# Mutating a minibinder against a Kibdelosporangium polyketide cyclase

The target is a polyketide cyclase from Kibdelosporangium.

Target sequence: MVTSIVIDAPPDRVWHVLTAFDQYGRWHPTLEIRRGEPVPGSPIQMRIAAGTAAERAAEGTVLEATANHVLSWEGGMPGLLYGHHRFELAEQDGRTHLTNRESFTGSMVAEVMAGGREVLLAEFDAANQALKAYAEA

Starting binder: QRTDKETLDILKELFNFLSYKAAFAMLASLFPDAADDFASIEGNIPPDATDEEVWEKIEKVVKKELKKRN

Modelled complex:
């Protein structure tokens, strides 16, 4: 899955927002990161639907953290539904072109995507819009 | 080949991981004859319902659908 957005802020501002893991709850519609550092190999502890009755725990590992360019992590349910999430930043005339992508592996990927692809894409687009609003403020 | 119990266990893990919208979309795709039942559950979740209470309603529908396939 791949989504993109142009953010009217320089890449170093967007990078600081993306790597301030303890601040995700201030902007991200559904995600908090409760533990982790933006450093390859760092474990991360995530909460999906944080602060609601439907809150879900998820574990992951940071894969890549190249300043102002790429942040990626992996996580989920190994063998069943396991994601590789990648944010890519590119400068566009003092603005940031963000590419937000995720690929999945596991035995249930086809089943989840057959019904849920458009819902997941809409959730990615909402997160991109929230990042844009927060980074531009 | 998965048993009904194994299928239910897998679907419960996915339900506990996915957002409600994604989970109900998956279930409706997997069990199209029960899509109206899943839509009714999703549309009538009480404000204070726990994930386990929601899953119990889902589980009844899934068990019924799995029996039809056997």

All structures here are computed, and every statement about binding is a prediction from a modeled interface rather than a measurement.

## L18Q and S29T

L18Q with S29T is predicted to diminish binding sharply. Binder L18, in the loop after helix 1, rests against target V112 and hydrogen-bonds to target R56 through its backbone, while S29 in helix 2 only grazes target A114 and G115. The mutant has no reliable pose, perhaps because polar glutamine is a poor partner for valine. The starting design remains the current lead.

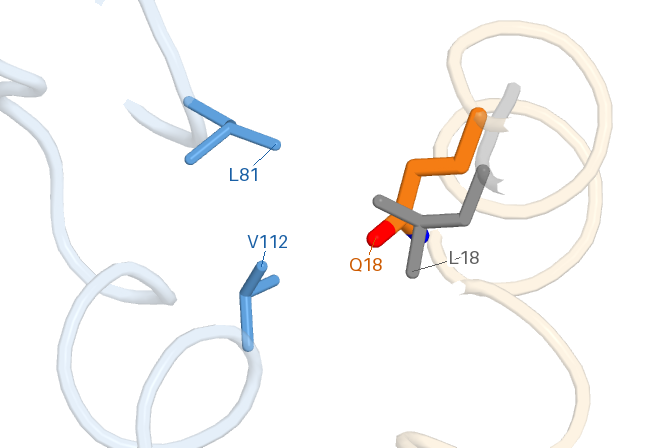
L18Q near L81 and V112, with the old side chain gray, the new one orange and target residues blue. Only one of the repeated predictions is pictured each time, with dashes for its possible hydrogen bonds; the description keeps to bonds found in a majority of the models.

## I10W and L11F

The predicted effect of I10W and L11F is strongly negative. In helix 1, W10 keeps isoleucine's contacts with target L80 and M108 and adds S107, while F11 presses on M108, which leucine only brushed. Binder M26 picks up target E111, but binder R2 loses its hydrogen bond to target S107. The larger rings may crowd this edge of the site.

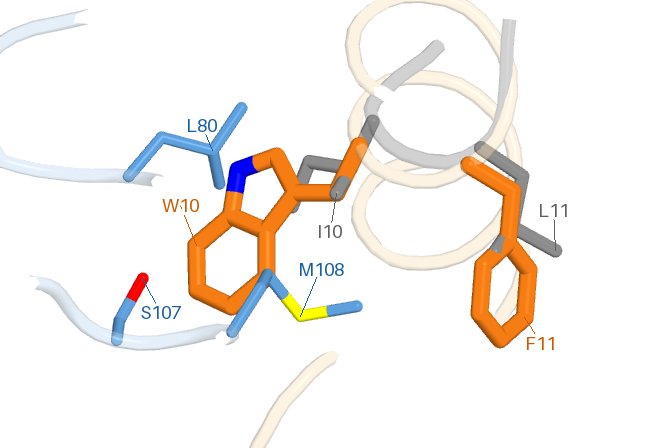
I10W and L11F beside target L80, S107 and M108.

## S19N and S29L

The S19N, S29L mutant is a much poorer predicted binder. The loop residue S19 hydrogen-bonds to target E123, and S29 lies near target A114 and G115. Asparagine may not reproduce the short hydroxyl's geometry, or leucine may not fit, but without a trustworthy pose the cause stays open.

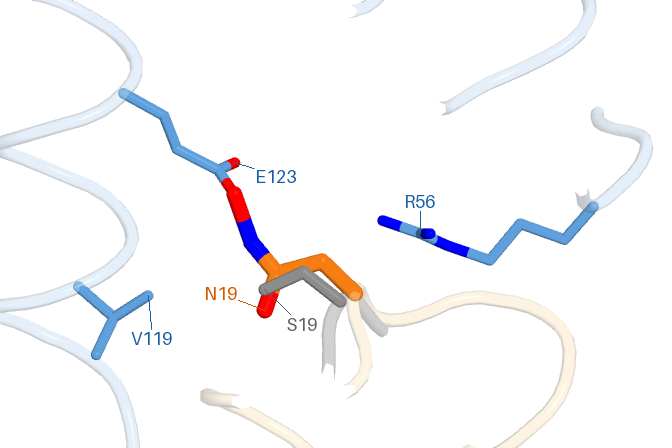
S19N with target R56, V119 and E123.

## K21Y and A25L

With K21Y and A25L, the design is expected to be a far weaker binder. Both sit in helix 2, where K21 skims target V119 and A25 skims target G115, G116 and V119. Helical glycines let a neighboring helix approach closely, so extra bulk could push the two apart. The mutant cannot be placed with confidence.

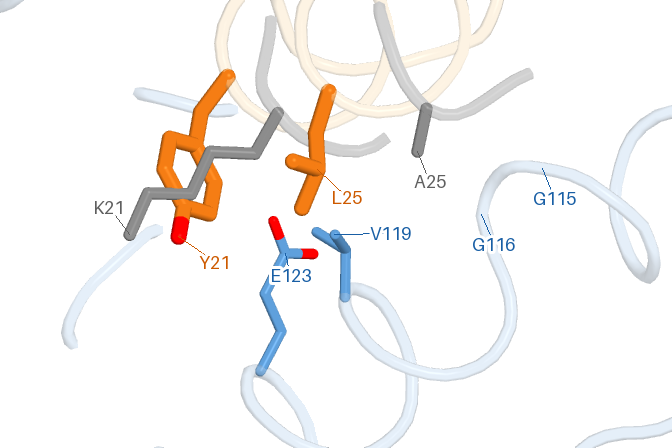
A25L and K21Y facing target G115, G116, V119 and E123.

## E13V and M26S

E13V plus M26S has a large negative predicted effect, and no dependable pose emerges. Binder E13 in helix 1 lies against target L80, and M26 in helix 2 against target V112. Serine is probably too short and polar to replace methionine's packing, though valine's poorer fit to helices could also contribute.

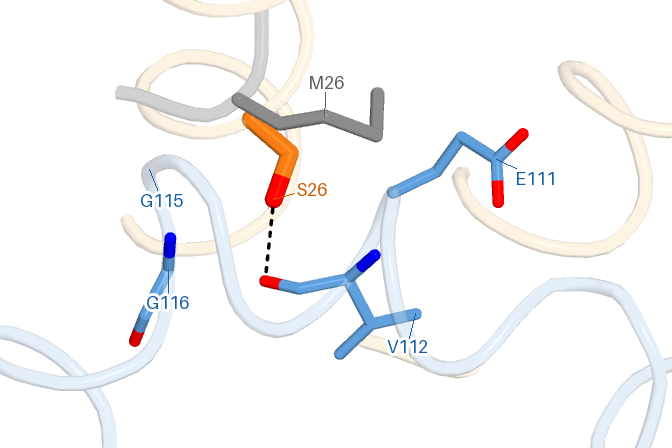
M26S near target E111, V112, G115 and G116.

## R2N and K21N

Combining R2N and K21N is predicted to diminish binding greatly. Near the binder's N-terminus, R2 hydrogen-bonds to target S107, whereas the shorter N2 finds no lasting partner. N21 only brushes target V119 and E123. Binder F17 and D51 gain contacts with target A58 and A54, respectively, but these apparently do not compensate.

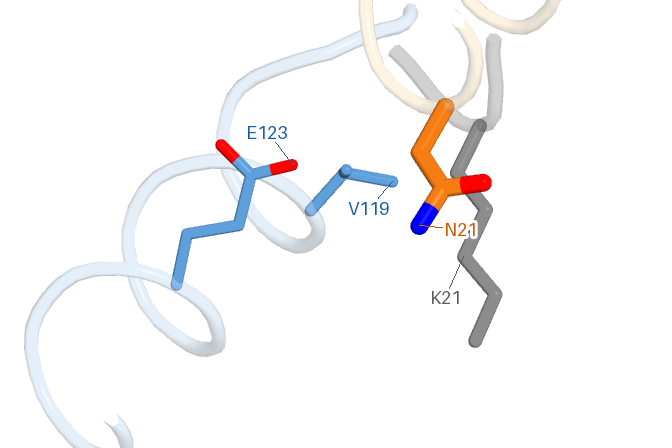
K21N beside target V119 and E123.

## K21P and M26F

K21P with M26F is predicted to boost binding. Where methionine met target V112, F26 spreads across target M108, E111 and V112, plausibly because a flat ring covers more of this largely nonpolar surface. P21 only grazes target V119 and E123, but proline may steady the start of helix 2. Binder D51 gains packing against target R56, while binder L30 loses it against target E111. Neither mutation can be credited alone, and both enter the current lead.

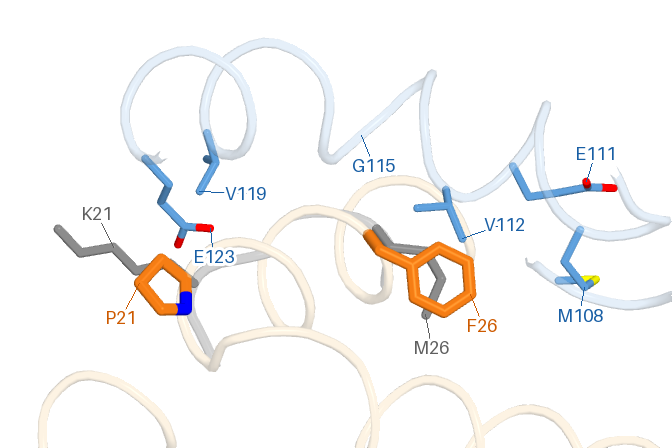
M26F and K21P with target M108, E111, V112, G115, V119 and E123.

## E13F and L14M

The mutant carrying E13F and L14M is expected to be a much weaker binder. In the current lead, E13 has only glancing contact with target M77 and L80, but L14 nestles among target L80, L81, M108 and V112. No convincing pose is found, and leucine's branched shape may matter here as much as its hydrophobicity.

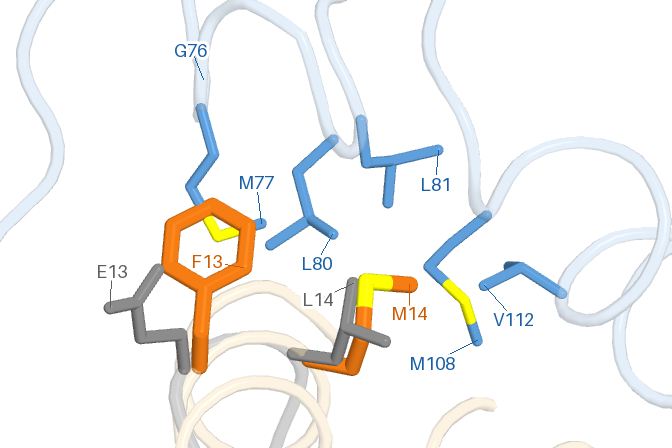
L14M and E13F, overlaid on the earlier design's pose, near target M77, L80, L81, M108 and V112.

## F26N and A49W

For F26N and A49W, the predicted effect is heavily negative, with no reliable placement. Asparagine removes the ring that covers target M108, E111 and V112, likely a costly loss. Tryptophan also adds considerable bulk to a binder loop that only just reaches target A53 and A54.

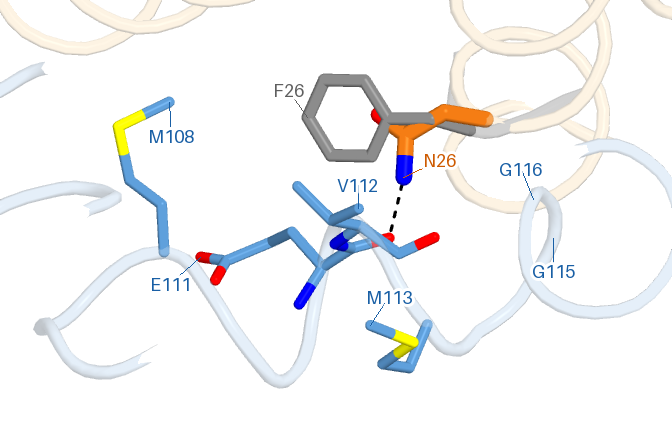
F26N opposite target M108, E111, V112 and G115.

## L18I and S19P

L18I and S19P yield a far poorer predicted binder, whose pose is uncertain. Isoleucine branches closer to the backbone than L18, which contacts target V112 and R56. Proline removes the hydroxyl that S19 offers target E123 and constrains the loop. Either could upset this short connection between helices.

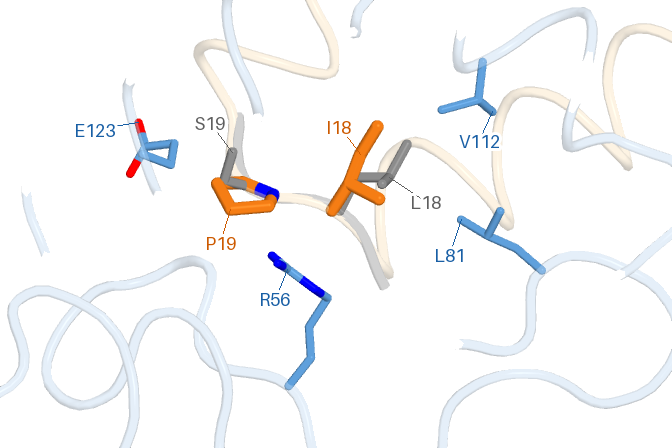
L18I and S19P among target R56, L81, V112 and E123.

## E13S and A22N

Together, E13S and A22N are predicted to diminish binding substantially. E13 lies at the fringe of target M77 and L80, while the methyl of A22 in helix 2 meets target L120. A larger, polar amide seems ill suited to that spot, although no credible pose is available to show it.

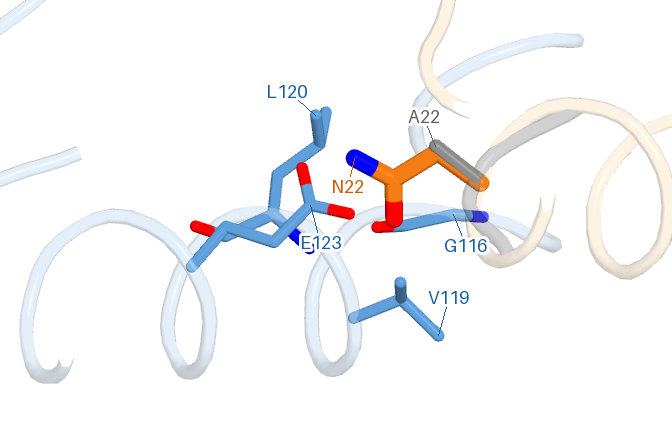
A22N, overlaid on the earlier design's pose, near target G116, V119, L120 and E123.

## E13M and A22G

E13M with A22G is expected to make a far weaker binder, again without a settled pose. Glycine removes the methyl touching target L120 and tends to loosen helices, so alanine may be the size that fits. Yet both position 22 mutants also replace E13, beside target M77 and L80, which could explain either loss.

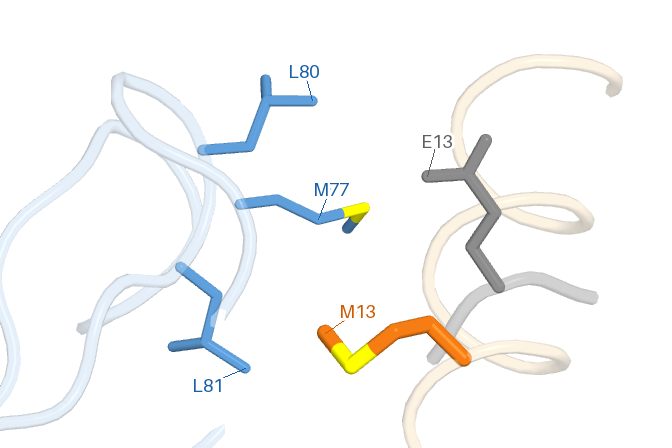
E13M beside target M77, L80 and L81.

## N16S and F38L

The predicted effect of N16S and F38L is positive. At the end of helix 1, N16 only brushes target R56 in the current lead, whereas S16 makes a backbone hydrogen bond to it, as N16 did at the start. The smaller side chain may let the backbone settle into place. Position 38 in helix 3 has no persistent target contact before or after, so any contribution is presumably indirect. Both mutations are carried forward.

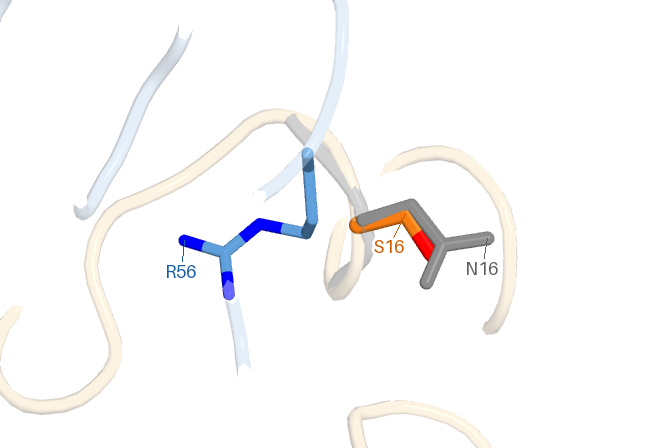
N16S next to target R56.

## F15H and F17Y

Adding F15H and F17Y gives a better predicted binder. In helix 1, Y17 keeps phenylalanine's packing against target G76, M77 and L81 and adds a hydrogen bond to the backbone of target G75. H15, like F15, only grazes target R56, and binder R2 regains its bond to target S107. Tyrosine's hydroxyl is a plausible source of the gain, though it is not tested alone. This mutant becomes the current lead.

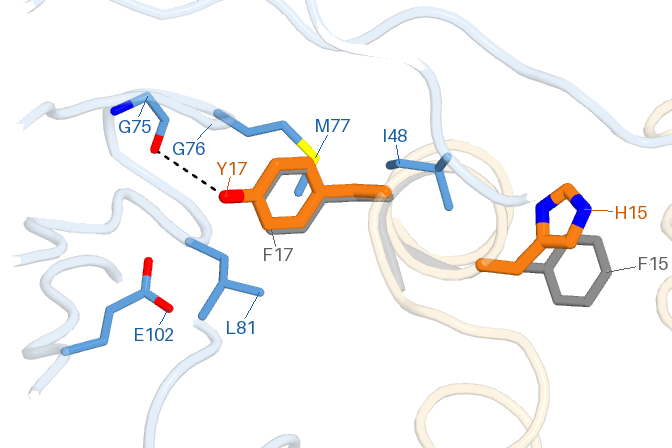
F17Y and F15H with target I48, G75, G76, M77 and L81.

## E13Y and L18Y

E13Y and L18Y are predicted to diminish binding severely. The binder adopts a different pose, with Y13 against target G76 and M77. Y18 leans on target R56, giving up leucine's backbone bond to that residue and its packing with target L81 and V112. The ring may be too large for leucine's place.

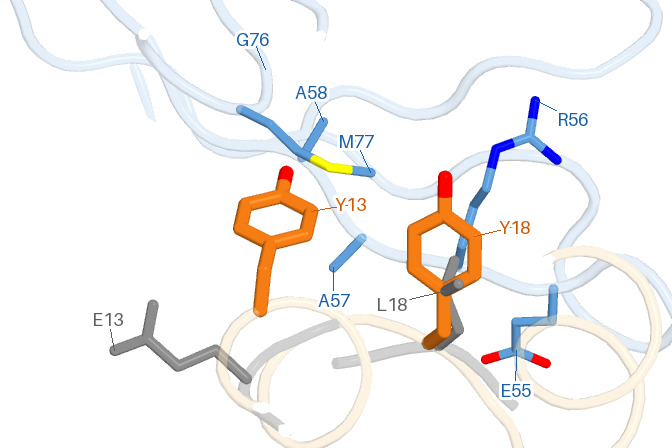
L18Y and E13Y, with the old binder overlaid on the new pose, near target R56, G76 and M77.

## L14E and H15N

The L14E, H15N mutant is expected to be a far weaker binder and has no dependable pose. L14 is surrounded by target M77, L81, M108 and V112, where burying a carboxylate would be expensive. That seems a likelier cause than replacing H15, which merely skims target R56.

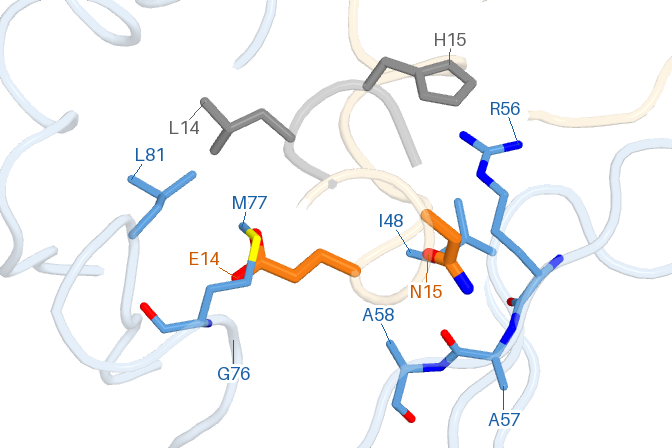
L14E and H15N, overlaid on the earlier design's pose, near target R56, G76, M77 and L81.

## L18W and Y20F

L18W paired with Y20F has a strongly negative predicted effect, leaving the pose unresolved. Tryptophan may overfill leucine's space against target L81 and V112. Y20, at the start of helix 2, lies against target A54 and R56, and phenylalanine keeps its ring but drops the hydroxyl. Every L18 replacement has accompanied a large loss, suggesting a need for leucine's particular shape.

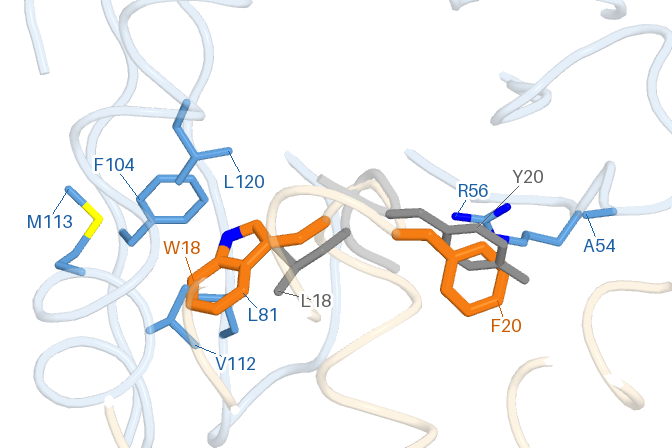
L18W and Y20F, overlaid on the earlier design's pose, near target A54, R56, L81 and V112.

## P21S and D51Q

P21S and D51Q produce a much poorer predicted binder. In helix 4, D51 packs against target R56 and forms a salt bridge with it, but neutral Q51 only brushes target A53 through R56. Binder Y20 also loses its packing with R56, and binder R2 and Y17 lose their bonds to target S107 and G75. S21 touches the target as lightly as proline does, so the missing charge is the more apparent explanation, though lost rigidity may contribute.

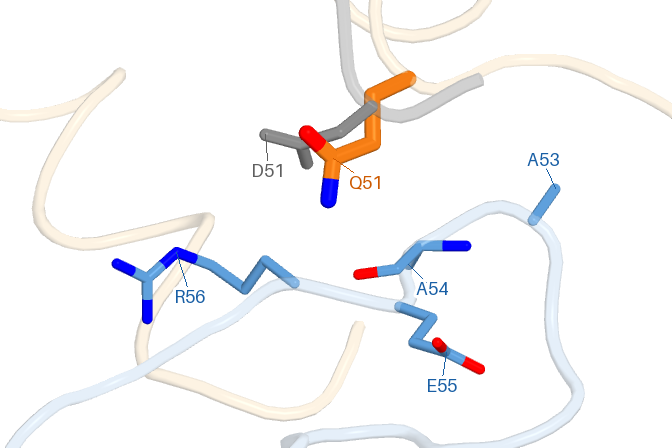
D51Q beside target A53, A54, E55 and R56.

## F26Y and S29M

F26Y with S29M is predicted to diminish binding drastically, and no reliable pose results. Tyrosine adds a hydroxyl to the ring covering target M108, E111 and V112, where it may lack a partner. Methionine lengthens a side chain close to target A114 and G115. Like the threonine and leucine tried there, it may want more room than serine.

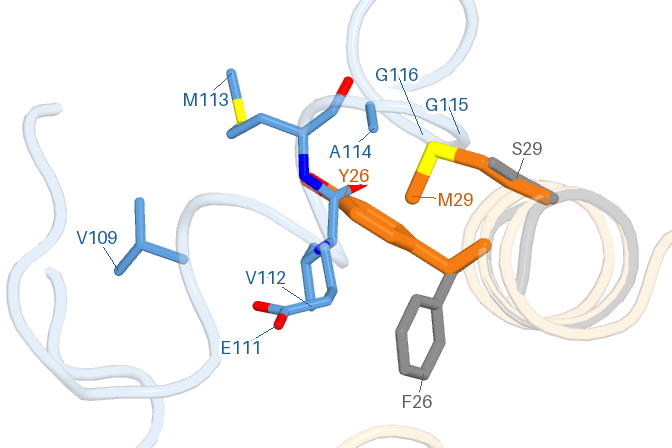
F26Y and S29M, overlaid on the earlier design's pose, near target E111, V112, A114 and G115.

## The final design

The best design overall carries F15H, N16S, F17Y, K21P, M26F and F38L. It has a confidently modeled interface and is expected to be a much stronger binder than the start.

Final binder: QRTDKETLDILKELHSYLSYPAAFAFLASLFPDAADDLASIEGNIPPDATDEEVWEKIEKVVKKELKKRN

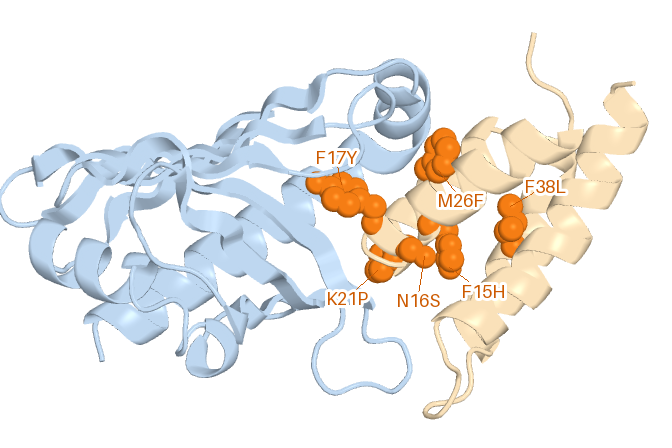
The final complex, with the target pale blue, the binder pale orange and side chains that differ from the start as orange spheres.

## What this target wants from a binder

Because the mutations come in pairs, preferences at single positions are inferences. The predictions favor well-fitted hydrophobic side chains against target M77, L80, L81, M108 and V112: isoleucine at binder position 10, leucines at 14 and 18, and phenylalanine at 26. Tyrosine at 17 suits the edge of this patch, where it both packs and bonds to the backbone of target G75.

Around target R56, they favor the negative charge of binder D51, the ring of Y20 and backbone hydrogen bonds from S16 and L18. Binder S19 and R2 supply hydrogen bonds to target E123 and S107, and binder L30 and A49 add contacts with target E111 and A54.

Along the target helix bearing G115 and L120, the predictions favor small residues at binder positions 22, 25 and 29, with proline at 21. They disfavor extra bulk at 10, 11 and 18, polar replacements at 14, 18 and 26, and neutralizing D51. Every mutant that replaces binder E13 is also a much poorer predicted binder, which its light contacts do not explain, so glutamate is the safer choice there.